A binder at this site on the DUF3617 domain-containing protein from Massilia faced mixed chemistry: strands bearing methionine, leucine and glutamine, bordered by loops with a phenylalanine and charges of both signs. It had to cover nonpolar surface while accommodating polar groups that are costly to strip of water.

Target sequence: MLAGACGMAAASPDDDKLRLLSCDMPSAAGRKEAVDWFNATAQILERDAGHRIAGPIRLGKACLQDVTVAGGFGLVMVQGDICNTRLEDFTDALAAAGTPLGTEAEASRPEVVLGMQGANRGYQVTRGRMDPRTGKFQPGATPYAFTCMAAEGGPQ

Starting nanobody sequence: QVQLQESGGGLVQPGGSLRLSCAASGFSVSDAVMSWVRQAPGEGREWVSTISGYMDVKYYADSVKGRFTIARDNVKNTLYLLMDSLKSDDTAVYYCARPDLVDPSKTYWGQGTQVTVSS

All structures and outcomes here were computed rather than measured, and real binding may differ. Numbering is sequential along each chain and follows no antibody scheme. Every substitution was made in the binder, on the running best, which began as the starting nanobody.

Predicted binding verdict, R98I in CDR3: improved. Both arginine and isoleucine only grazed target R133, so the gain may have come from removing a positive charge near another. Elsewhere, binder V102 met target A49, and binder D31 lost a backbone hydrogen bond to target G135. This mutant became the running best.

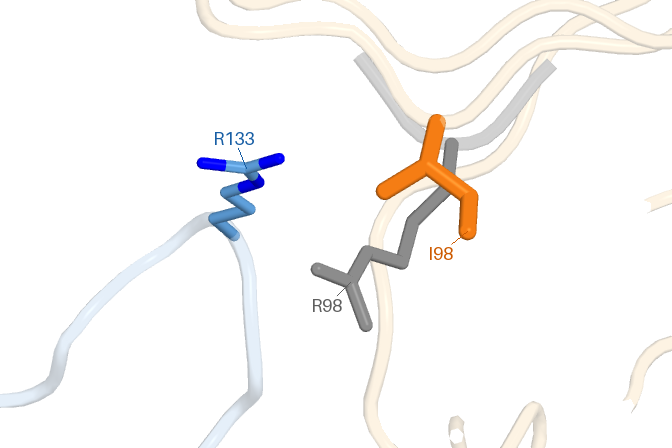
R98I beside target R133, with the old side chain in gray, the new one in orange and the target in blue. Each close-up shows one of several predicted models, with close polar atoms joined by dashes; the text follows the consensus of the predictions, so the two can differ.

With D31W+T107I, the binder was expected to bind the target far less readily. D31 in CDR1 had formed a salt bridge with target R109, and T107 in CDR3 had rested against target F73. The mutant could not be placed reliably, and neither substitution could be blamed alone. Both were dropped.

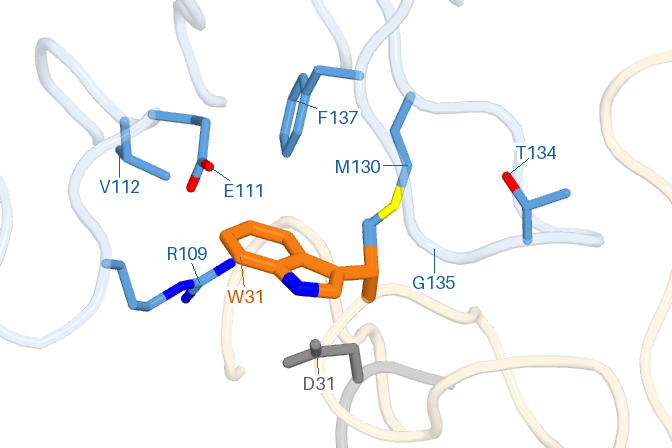
D31W among target residues including R109, T134 and G135.

The takeaway for D100S in CDR3: predicted binding deteriorated. Serine still touched target R133 but could not replace aspartate's salt bridge, which suggested that the charge mattered. Binder V102 also left target A49. D100 was retained.

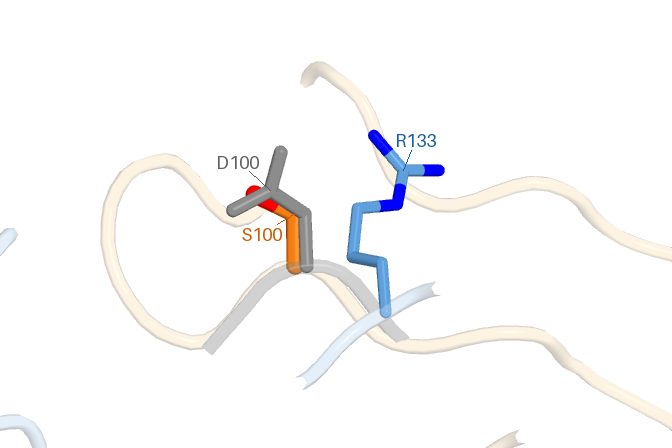
D100S beside target R133.

Computed binding verdict, S35K in CDR1: greatly worsened. Serine had sat just within reach of target F73, and the mutant had no dependable pose. A long, charged side chain probably fitted poorly beside that ring, and the running best kept S35.

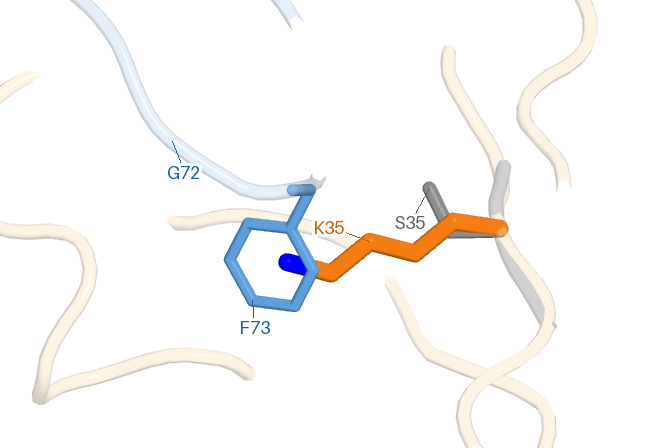
S35K overlaid on the earlier pose, with target G72 and F73.

Carrying Y108F in CDR3, the binder was predicted to bind about as before. Either ring lay against target R133, so the hydroxyl appeared dispensable here. Binder V102 lost its contact with target A49, and the substitution was not kept.

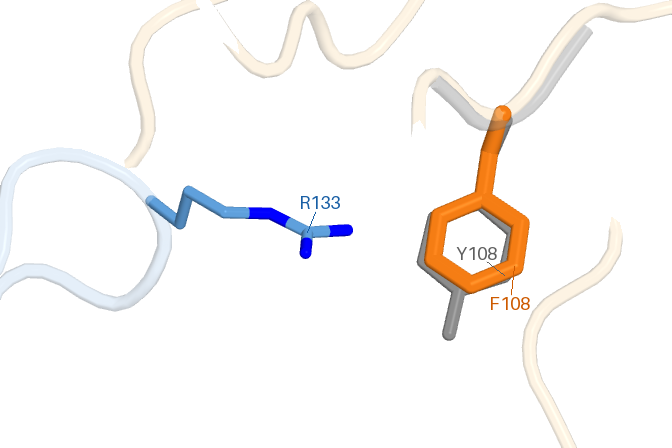
Y108F beside target R133.

For S35R+I98V, the takeaway was that modelled binding deteriorated sharply. Binder S35 and I98 had only brushed target F73 and R133, respectively, and no trustworthy pose emerged for the mutant. Another long cation at 35 was a plausible cause, given S35K, although valine's share was unknown. The pair was discarded.

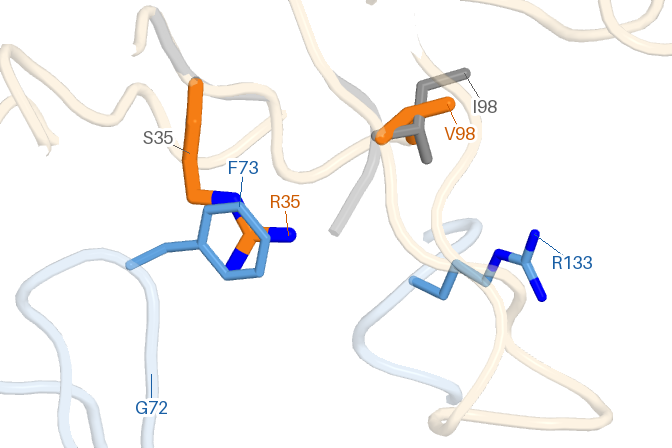
S35R+I98V overlaid on the earlier pose, with target G72, F73 and R133.

Predicted binding verdict, D100F: much worse. Phenylalanine removed the charge that had paired with target R133, and the binder's placement became uncertain. The setback exceeded serine's, suggesting an added cost for bulk. The running best was unchanged.

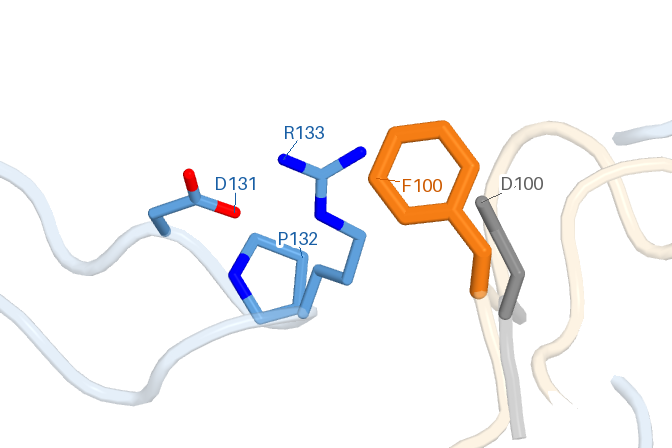
D100F with target D131, P132 and R133.

With T50I+K106W, the binder was expected to bind less readily. T50 in CDR2 had hydrogen-bonded to the backbone of target F73 and touched target L75, while the backbone of K106 in CDR3 had bonded to target R133. Isoleucine lacked threonine's hydroxyl, but with two substitutions and no reliable pose, the cause remained open. Neither was kept.

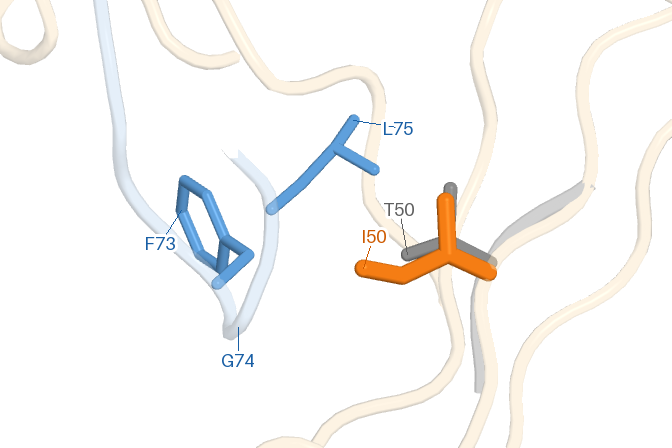
T50I with target F73, G74 and L75.

The takeaway for L101F in CDR3: computed binding held roughly steady. Leucine had contacted target G72 and F73, whereas phenylalanine reached target L75, M77 and M149. Binder D31 and V33 gained backbone hydrogen bonds to target G135 and P132, while binder Y59 lost its bond to target M149. These exchanges may have cancelled out, and leucine stayed.

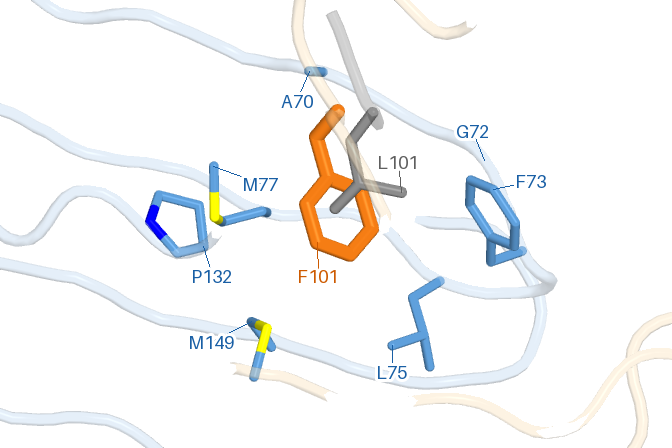
L101F among target residues including F73, L75, M77 and M149.

Modelled binding verdict, Y54M in CDR2: improved. Methionine kept tyrosine's contacts with target Q124 and M130 and exchanged target F137 for T147, although a backbone hydrogen bond to Q124 disappeared. A flexible chain may have fitted these strands better than a rigid ring. Binder Y108 also gained a hydrogen bond to target R133. The running best now carried R98I+Y54M.

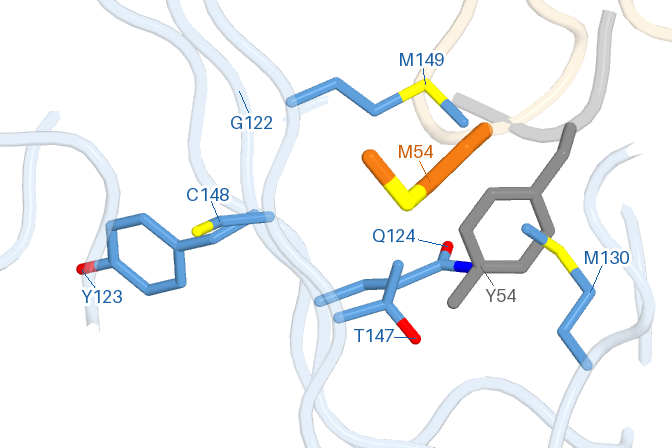
Y54M among target residues including Q124, M130 and T147.

With L101N, the binder was predicted to bind far less readily. Leucine had covered target G72, F73 and M77, but asparagine lay against target A70, G71 and G72, leaving both large hydrophobic side chains. Since phenylalanine had been tolerated, the position seemed to need nonpolar bulk. L101 was retained.

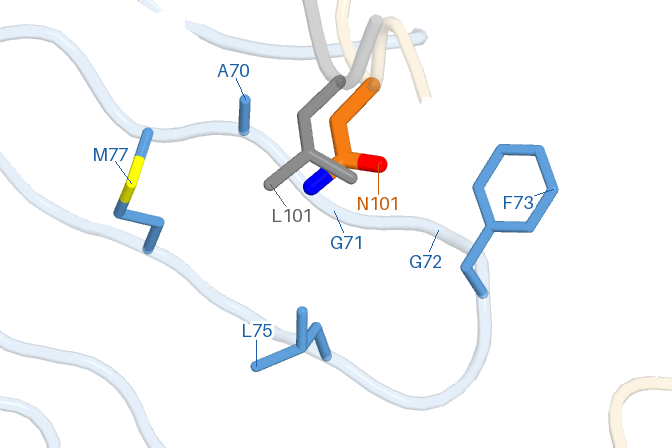
L101N with target A70, G71, G72, F73, L75 and M77.

For M54T+D100W, the takeaway was a steep decline in expected binding. The pair replaced the methionine lying on target Q124, M130 and T147 and removed the salt bridge to target R133, leaving no credible pose. The result echoed D100F, but threonine's effect could not be separated. Both substitutions were dropped.

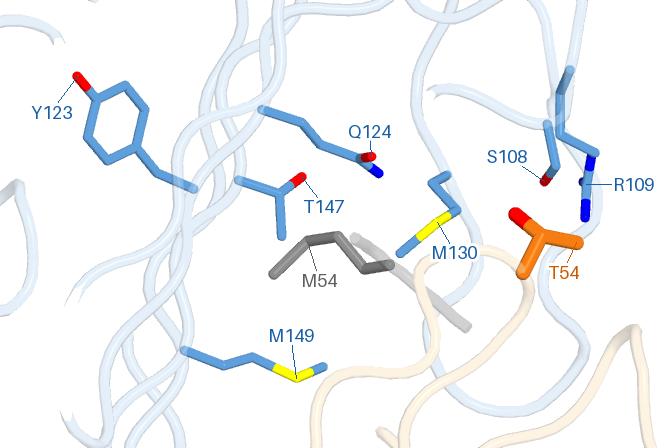
M54T overlaid on the earlier pose, with target residues including Q124, M130 and T147.

Predicted binding verdict, I98R+P104R in CDR3: improved. Proline had scarcely reached target A49, whereas R104 hydrogen-bonded to the backbone of target G71 and, through its own backbone, to target D48. The restored R98 touched target R133, as isoleucine had in the running best, despite their like charges. Binder S35 settled against target F73, while binder T107 and Y108 lost their contacts with target F73 and R133.

Because R98I alone had helped earlier, the new bonds at 104 were a plausible explanation, but no mutant isolated P104R. Both substitutions entered the running best.

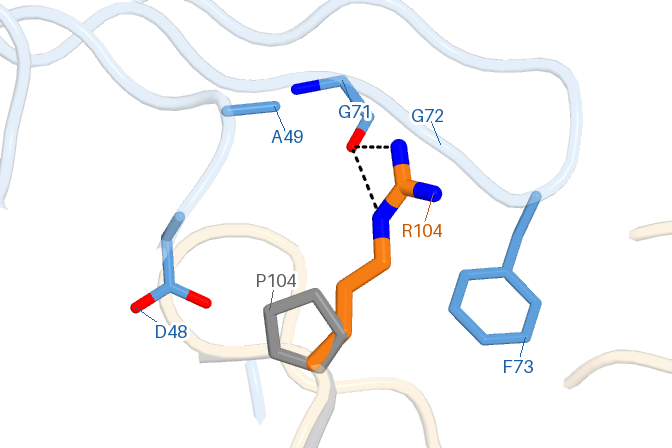
P104R with target D48, A49, G71, G72 and F73.

Carrying D31N, the binder was expected to bind much as before. Asparagine touched target R109 without the salt bridge. New hydrogen bonds from binder V33 and Y59 to the backbones of target P132 and M149 may have compensated. The substitution was not carried forward.

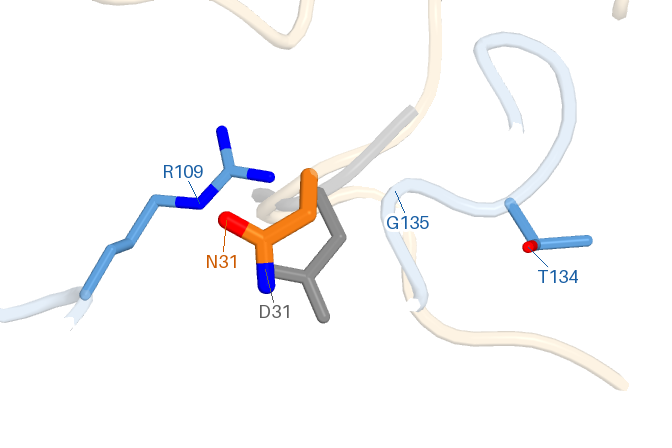
D31N with target R109, T134 and G135.

The takeaway for D100Q: modelled binding deteriorated. Like serine, glutamine stayed against target R133 but lost the salt bridge, so polarity alone seemed insufficient. A new salt bridge between binder D31 and target K136 apparently did not make up the difference, and D100 stayed.

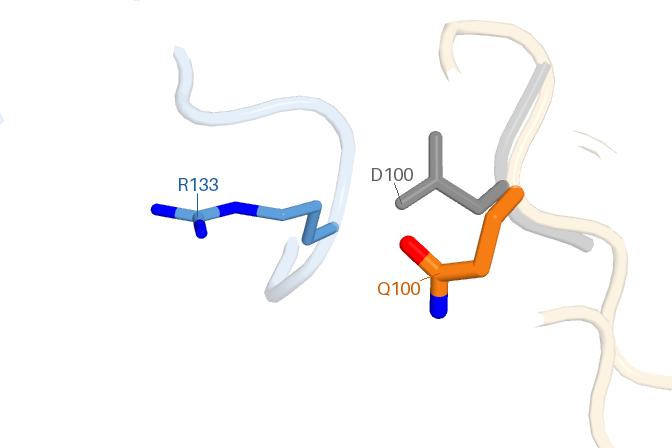
D100Q beside target R133.

Computed binding verdict, P99L in CDR3: worsened. Leucine touched target F73 as proline had, but the binder shifted. Despite some new contacts elsewhere, binder S35 left F73, binder T50 lost its hydrogen bond to that residue, and binder M54 left target Q124. Proline's rigidity may have held the loop in register, and it was retained.

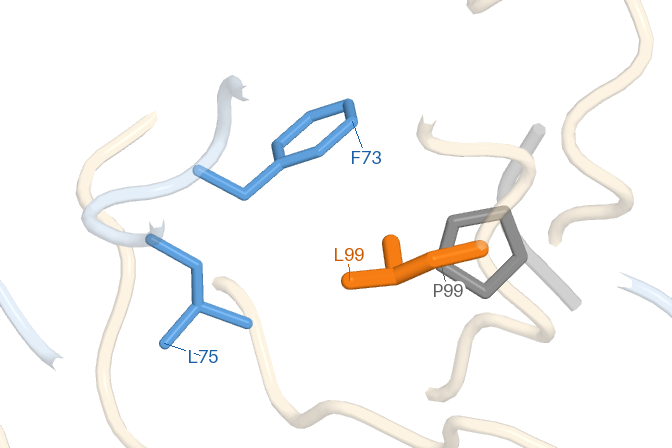
P99L with target F73 and L75.

The overall best design was Y54M+P104R, position 98 having returned to arginine. It was predicted to bind far better than the starting nanobody, with moderate confidence in the modelled interface.

Final sequence: QVQLQESGGGLVQPGGSLRLSCAASGFSVSDAVMSWVRQAPGEGREWVSTISGMMDVKYYADSVKGRFTIARDNVKNTLYLLMDSLKSDDTAVYYCARPDLVDRSKTYWGQGTQVTVSS

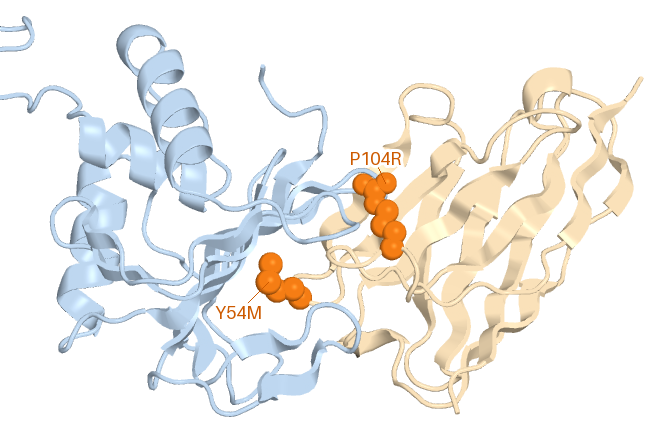
The whole final complex, with the target in pale blue, the binder in pale orange and side chains that differ from the start as orange spheres.

The predictions favored a binder that surrounded target F73 with S35, V37, W47, P99, L101 and W109, while W47 and T50 hydrogen-bonded to its backbone. Within that group, the preferences were a small residue at 35, proline at 99, and leucine or phenylalanine at 101. Binder V33, M54, M55, V57 and Y59 covered the strands, with methionine preferred to tyrosine at 54.

Among the binder's polar positions, the predictions favored aspartate at 100, opposite target R133, whereas 31 accepted either aspartate or asparagine. Arginine at 104, by target D48 and G71, was favored in combination with R98. They disfavored long cations at 35, leucine at 99, a small polar residue at 101, and every uncharged replacement tried at 100, especially a bulky aromatic one.